A minibinder against a tRNA-binding domain-containing protein from Ostreococcus

The surface we are looking at is made mostly of beta strands, with hydrophobic side chains in the middle and charged ones around the rim. It belongs to a tRNA-binding domain-containing protein from Ostreococcus sp. 'lucimarinus', and our binder, 79 residues long, covers it with its first and third helices.

Here is the target sequence: MSDDDDDDGAPLCCGEILARVAIDGHDALRLLTIDCGGDAPLKIATNAPNVDVGKKIVVARAGATLRDGTRVTARRVGGVVSEGVVCDSTMVGWSGGGAGTAALLPRDHAVGARAPKTRPRLDGKTTDEGARDAAARETQKAREREEKKAALAAKRAARDAKKAAKKDGES

And here is the starting binder: QKSSFFLDEEILKNFRYLLQTEQKRYGLKFSDKEIEKFFEIMRKEEKKASSPDEFLDFFLKFLRERVRRFLEKQKKEKQ

A model of the two together, with the target as the first chain:
Amino acid sequence: MSDDDDDDGAPLCCGEILARVAIDGHDALRLLTIDCGGDAPLKIATNAPNVDVGKKIVVARAGATLRDGTRVTARRVGGVVSEGVVCDSTMVGWSGGGAGTAALLPRDHAVGARAPKTRPRLDGKTTDEGARDAAARETQKAREREEKKAALAAKRAARDAKKAAKKDGES
Amino acid sequence: QKSSFFLDEEILKNFRYLLQTEQKRYGLKFSDKEIEKFFEIMRKEEKKASSPDEFLDFFLKFLRERVRRFLEKQKKEKQ
Repeated sequence: MSDDDDDDGAPLCCGEILARVAIDGHDALRLLTIDCGGDAPLKIATNAPNVDVGKKIVVARAGATLRDGTRVTARRVGGVVSEGVVCDSTMVGWSGGGAGTAALLPRDHAVGARAPKTRPRLDGKTTDEGARDAAARETQKAREREEKKAALAAKRAARDAKKAAKKDGES
Repeated sequence: QKSSFFLDEEILKNFRYLLQTEQKRYGLKFSDKEIEKFFEIMRKEEKKASSPDEFLDFFLKFLRERVRRFLEKQKKEKQ
């Protein structure tokens, strides 16, 4: 028993949002038409605020079991049949994402592919490139802080020297 | 009175994306005249749909049929 896969149901997968429409009578809900790599797109109702046409999201299809033990089934939501769940970061097991917003995938993540184990970057950079850029940014911020501190110290020293010179000149 | 789906910019965004997606998926490009004809046909069929979702489903099915015809025509021209 060295299998890392604890999920007995269908894996969480990448879905591309092909369409998003309002659901009559339910201002907070949208009905999504989602390509998950099958022969036909899925219809999924969601209140996630960050979904729009062209975005890729993590989908739990009917047959998946969520981390809390909930089995995903097709069910009626807002008067329409919803064939899955739009996952948030906690449902996928990612750190750094928010509950209640859709877990987003980058444009190059293949439709129907399994959701990655860690939260990916959306800007197309690798994790190593992103870490390197962030480290460079922090180094530059540190340099700017030191420069600012040195400039303030120089201003203070100049003020003190001017004060000292004025005092010596008065007799 | 029900307004035209074609006057709703959100619905038009869906149509444009579906069109782009089907073209990209099959590596094809419809001409501007073909696209105008597709929208003219969809405008005539608009009243059959009872919801935006039904209208978009009809459009997707229509597009896939046109893609199928286009690919069959290409196949014959290569033979």

On the target, L18, A19, V21 and L31 form the hydrophobic patch, bordered by E16, R20, D35, K43 and D52. Each variant is built on the best design so far, which we call the template. The structures and binding effects are all computed, so however plausible they sound, none has been measured.

We begin with D57A. D57, on the binder's third helix, forms a salt bridge with the target's K43. The model says this change greatly weakens the interface. It finds no reliable way to seat the binder, which suggests that the pose depends on the charge pair that alanine removes.

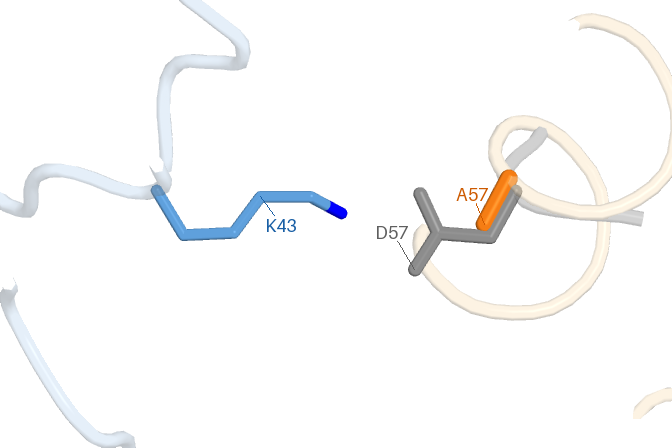
D57A beside the target's K43, with the old side chain in gray, the new one in orange and the target in blue. These views use one predicted model apiece and draw its polar contacts as dashes; a bond that most other predictions lack is treated as absent in the text.

Over on the first helix, we try T21F, where the threonine only grazes the target's L18. With this change, the binder is predicted to bind about as strongly as before. The ring does pack against the target's E16, L18 and D35, but the added contact brings no clear gain, and we keep the template.

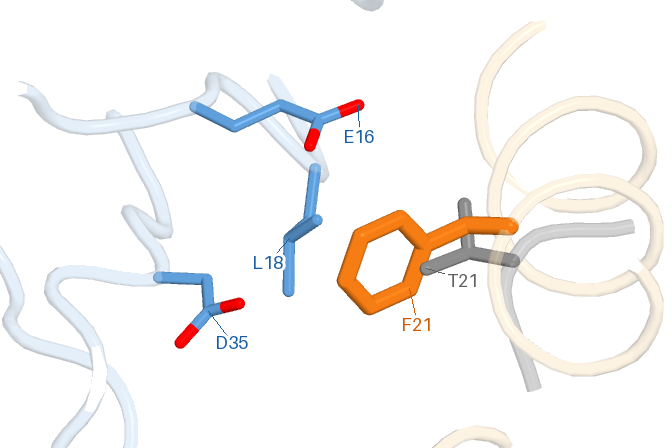
T21F with the target's E16, L18 and D35.

Now take K13R+Y17K+R64Q. The binder's K13 pairs with the target's D52, and R64 brushes D39 and P41. Y17 hydrogen-bonds to the target's E16 and packs against E16, L18, V53 and G54. Compared with the template, the combination produces far looser predicted binding. No dependable pose emerges. Losing the well-packed tyrosine is a plausible cause, though this variant cannot separate the changes.

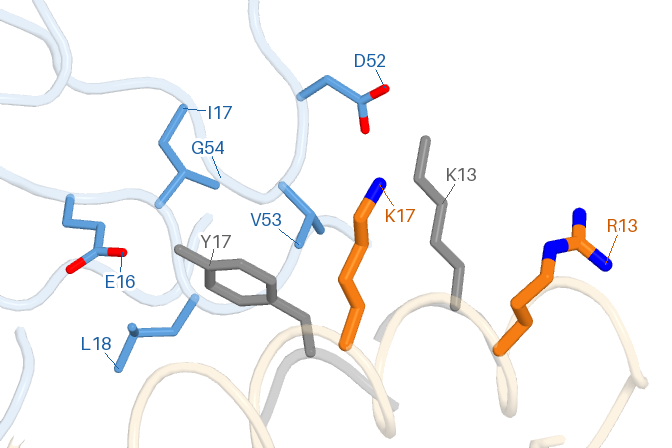
Y17K and K13R, overlaid on the earlier pose, near the target's E16, L18, D52 and V53.

Next is L56I, on the third helix, where the leucine lightly touches the target's A19 and V21. The L56I variant is predicted to be a stronger binder than the template. Isoleucine keeps those light contacts and also grazes T33. Its branch near the backbone may fit the strands better, but the contacts hardly explain the gain. L56I joins the template.

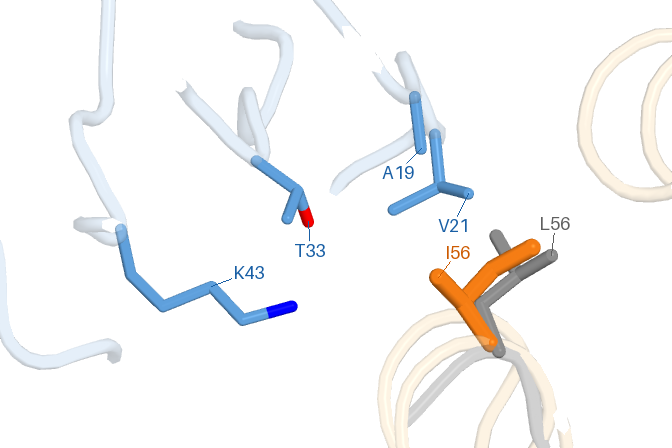
L56I, with the old binder overlaid on the new pose, beside the target's A19, V21, T33 and K43.

Y17T changes just the tyrosine that lies across the target's E16, L18, V53 and G54. The model says it severely weakens the interface. The binder no longer has a well-defined placement. Threonine has a hydroxyl too, but is probably too short to reach E16 or cover the surface under the ring.

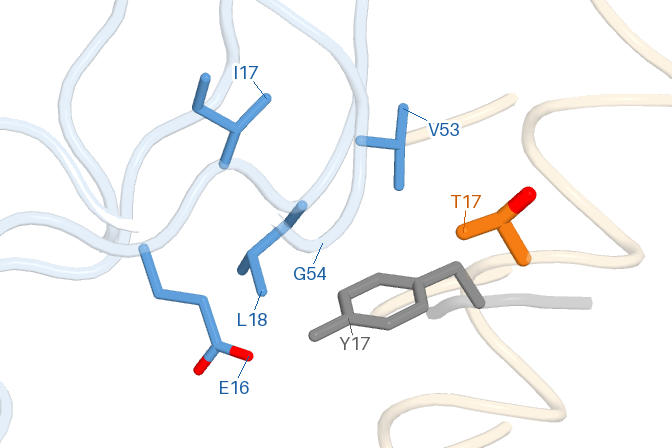
Y17T with the target's E16, I17, L18, V53 and G54.

Further along that helix comes R25Y. In the current template, R25 makes a salt bridge with the target's D35. If we make this change, the binder is expected to bind much less strongly. There is no trustworthy pose to inspect. Tyrosine gives up the positive charge, and its rigid ring may also be awkward at this edge.

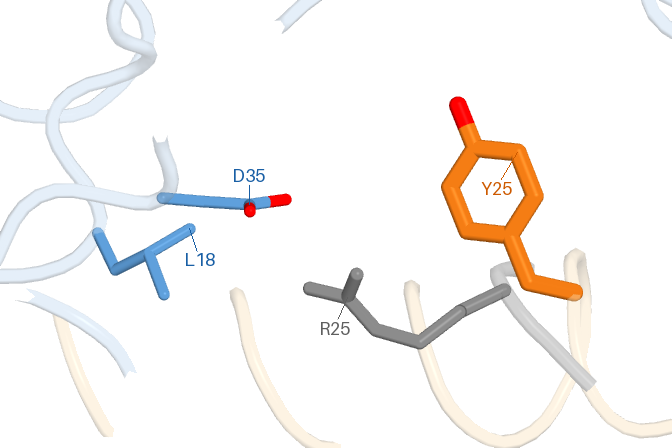
R25Y, overlaid on the earlier pose, near the target's L18 and D35.

With Y17R, we replace the ring that packs on the target's L18 and hydrogen-bonds to E16. Relative to the template, this gives far looser computed binding. Arginine could in principle pair with E16, yet the binder fails to settle. A flexible, charged chain seems a poor substitute for a flat aromatic face.

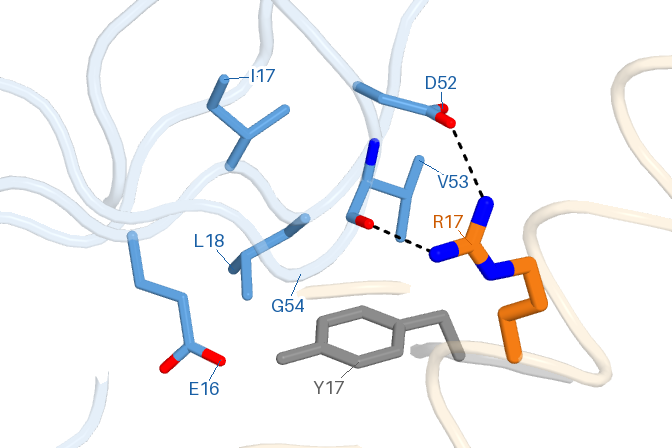
Y17R with the target's E16, L18, D52, V53 and G54.

Then we have K24I, at a first-helix lysine that makes no consistent contact with the target. This variant is predicted to be a much weaker binder than the template. It has no convincing pose, and the contacts offer no explanation. Evidently a position can matter to the prediction without steadily touching the target.

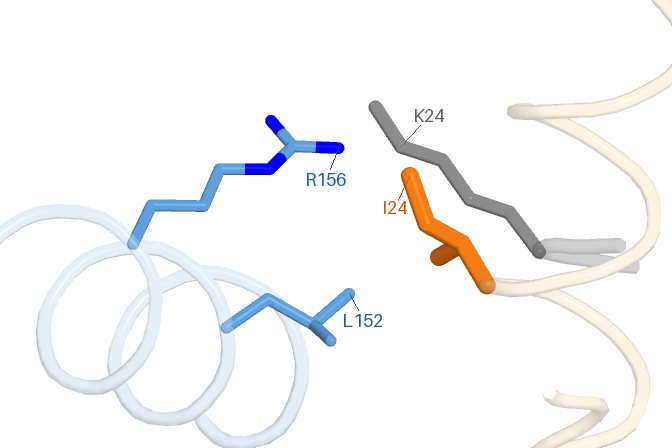
K24I, overlaid on the earlier pose, with the target's L152 and R156.

Back on the third helix is D53E. The aspartate packs against the target's L31 and K43 and forms a salt bridge with that lysine. According to the model, the change greatly weakens the interface. The binder's position becomes uncertain even though the charge is preserved, so the extra methylene may put the carboxylate in the wrong place.

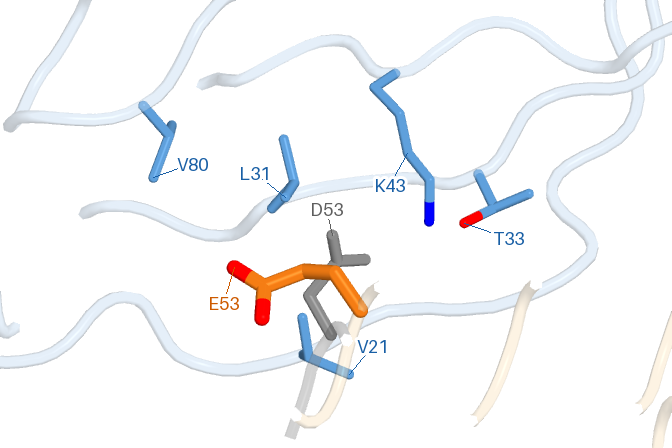
D53E among the target's V21, L31, T33, K43 and V80.

R25K+D53E+R64F changes the binder's partners for the target's D35 and K43, along with the arginine that skims D39 and P41. Altered this way, the binder is expected to bind far less strongly. Again the pose is unresolved. D53E did as much alone, so we learn little about the other two changes.

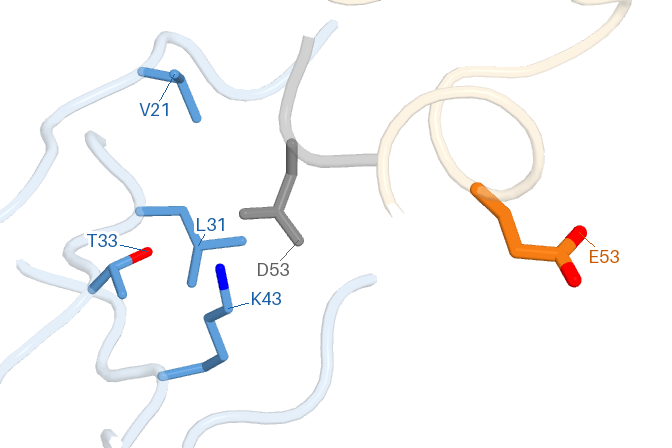
D53E from this combination, overlaid on the earlier pose, with the target's V21, L31, T33 and K43.

Consider P52A+D53L+L60Q. The binder's P52 rests on the target's V21, D53 on L31 and K43, and L60 on P41. Set against the template, these changes produce much looser predicted binding. No credible complex appears. Leucine cannot pair with K43, and glutamine makes a hydrophobic contact polar; either could contribute, and we cannot apportion the loss.

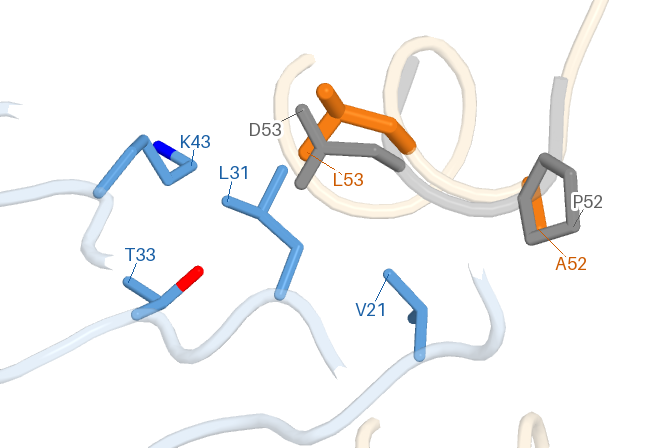
D53L and P52A with the target's V21, L31, T33 and K43.

N14S+T21F+P52A involves both helices. The binder's N14 packs on the target's A19 and hydrogen-bonds to the backbone of R20, T21 grazes E16 and L18, and P52 rests on V21. This variant is predicted to be a stronger binder than the template.

Serine and alanine preserve their predecessors' contacts, while phenylalanine packs on the target's E16, L18 and D35. Elsewhere, the binder's E10 gains packing against R20 and R30 and a salt bridge to R30, while its R25 loses the bridge to D35, so that pair is apparently dispensable here. Smaller side chains may let the helices settle differently, but no single change can take the credit. All three go into the template.

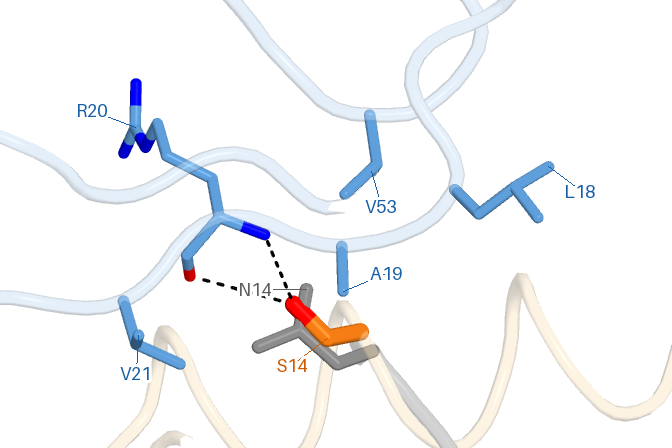
N14S with the target's L18, A19, R20, V21 and V53.

D57N now puts an amide where the binder has a salt bridge to the target's K43. The model says this sharply weakens the interface. Asparagine still hydrogen-bonds to K43, but the binder's Y17 loses its packing on E16, and F21 its packing on D35. Since alanine also fared poorly here, the negative charge itself probably matters.

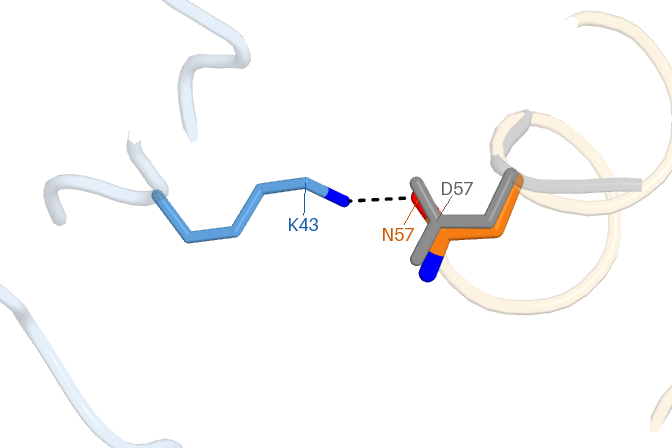
D57N beside the target's K43.

We return to Y17T on the updated template, where the tyrosine still sits against the target's E16, L18, V53 and G54. If the binder carries this change, it is predicted to bind much less strongly. Once more it finds no settled pose, so the nearby F21 apparently cannot stand in for the missing ring.

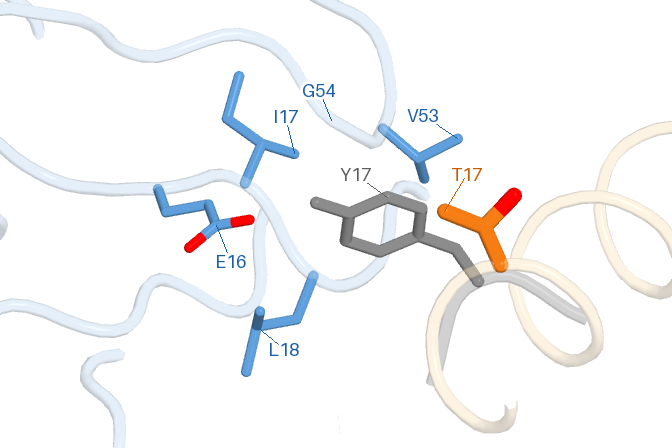
Y17T, overlaid on the earlier pose, with the target's E16, I17, L18, V53 and G54.

Now for L18F+D53K+R64K. The binder's L18 packs against the target's own L18, D53 pairs with K43, and R64 lies lightly against D39 and P41. Compared with the template, the result is far looser modelled binding. F18 keeps its contact, but K53 touches only L31, and K64 has no steady partner. The binder's F21 also loses D35, and its L60 loses P41. Placing a positive charge beside the target's K43 is the likeliest problem, though it is not isolated here.

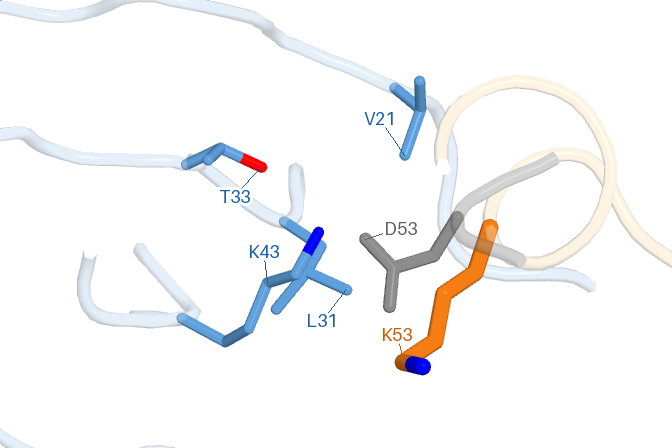
D53K with the target's V21, L31, T33 and K43.

L18M changes only that leucine, the one facing the target's L18. The L18M variant is predicted to be about the same as the template in binding. Methionine packs on the same residue, suggesting that a similarly sized hydrophobic side chain serves equally well. The template keeps its leucine.

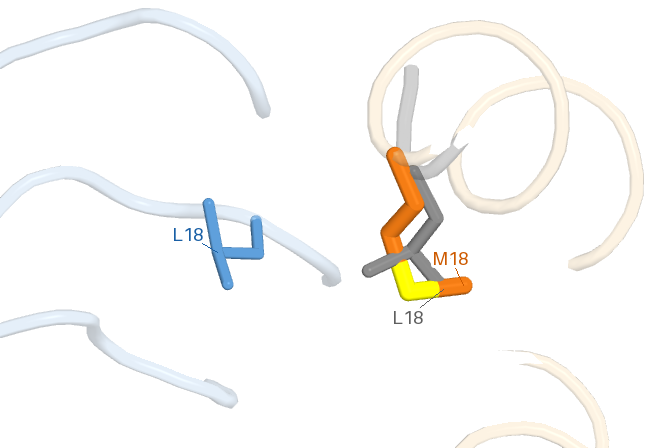
The binder's L18M change opposite the target's L18.

In Y17T+S51N+L60M, the changes fall on the tyrosine over the target's E16 and L18, a loop serine with no regular target contact, and the leucine resting on P41. The model says they greatly weaken the interface. The binder cannot be placed with confidence, as with Y17T alone, which is probably enough to account for the loss.

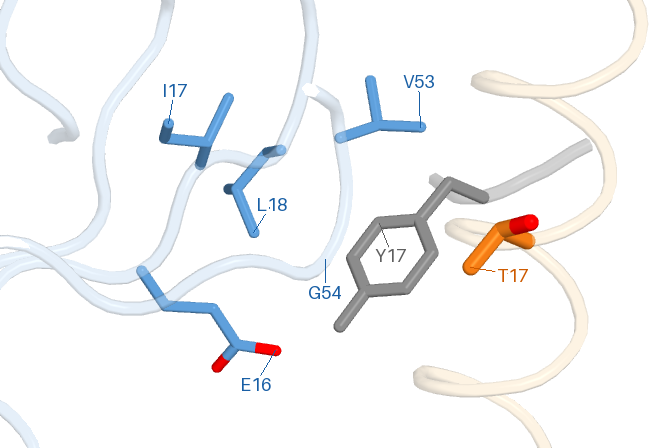
Y17T from this combination, overlaid on the earlier pose, near the target's E16, L18, V53 and G54.

Taken by itself, L60M replaces the binder's leucine against the target's P41. With this change, the binder is expected to bind about as strongly as the template. Methionine keeps P41 and also reaches T33, without a clear benefit, so we do not adopt it. This also points away from L60M as the cause of the previous loss.

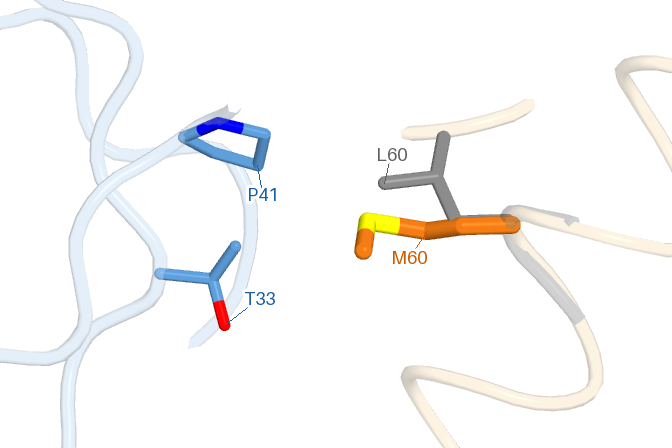
L60M with the target's T33 and P41.

The best design overall is therefore N14S+T21F+P52A+L56I. It has a confidently modelled interface and is predicted to bind far better than the starting binder.

Its sequence is: QKSSFFLDEEILKSFRYLLQFEQKRYGLKFSDKEIEKFFEIMRKEEKKASSADEFIDFFLKFLRERVRRFLEKQKKEKQ

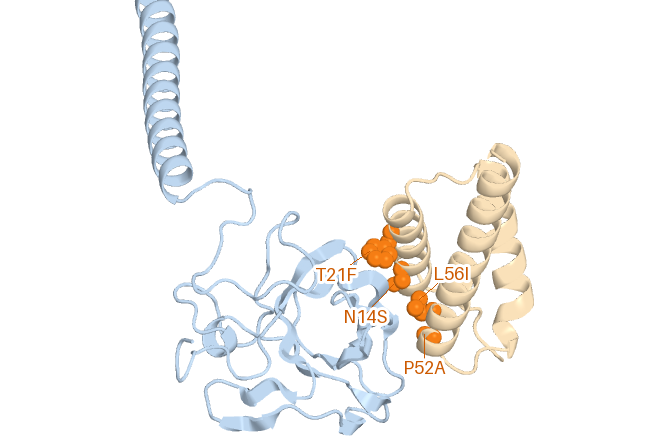
The final complex, with the target in pale blue, the binder in pale orange and the changed side chains as orange spheres.

So what does this target want? On the binder's first helix, the predictions favor tyrosine at 17, covering the target's L18, V53 and G54 and hydrogen-bonding to E16. On the third, they favor aspartates at 53 and 57, both paired with the target's K43. Position 53 seems sensitive to length, and position 57 to charge.

Around these anchors, the predictions favor hydrophobic packing: isoleucine at binder position 56 against the target's A19 and V21, and leucine or methionine at 18 and 60. The binder's S14, F21 and A52 are favored as a group. At the rim, the best design pairs its E10 with the target's R20 and R30, and its K13 with D52, though neither pairing was tested alone.

The predictions argue against short or charged replacements for the binder's Y17, against lengthening D53, and against removing the negative charge facing the target's K43. They also disfavor isoleucine at binder position 24 and tyrosine at 25, although the best design holds the target through neither position. And extra contact alone is no promise of tighter predicted binding, as T21F and L60M each show.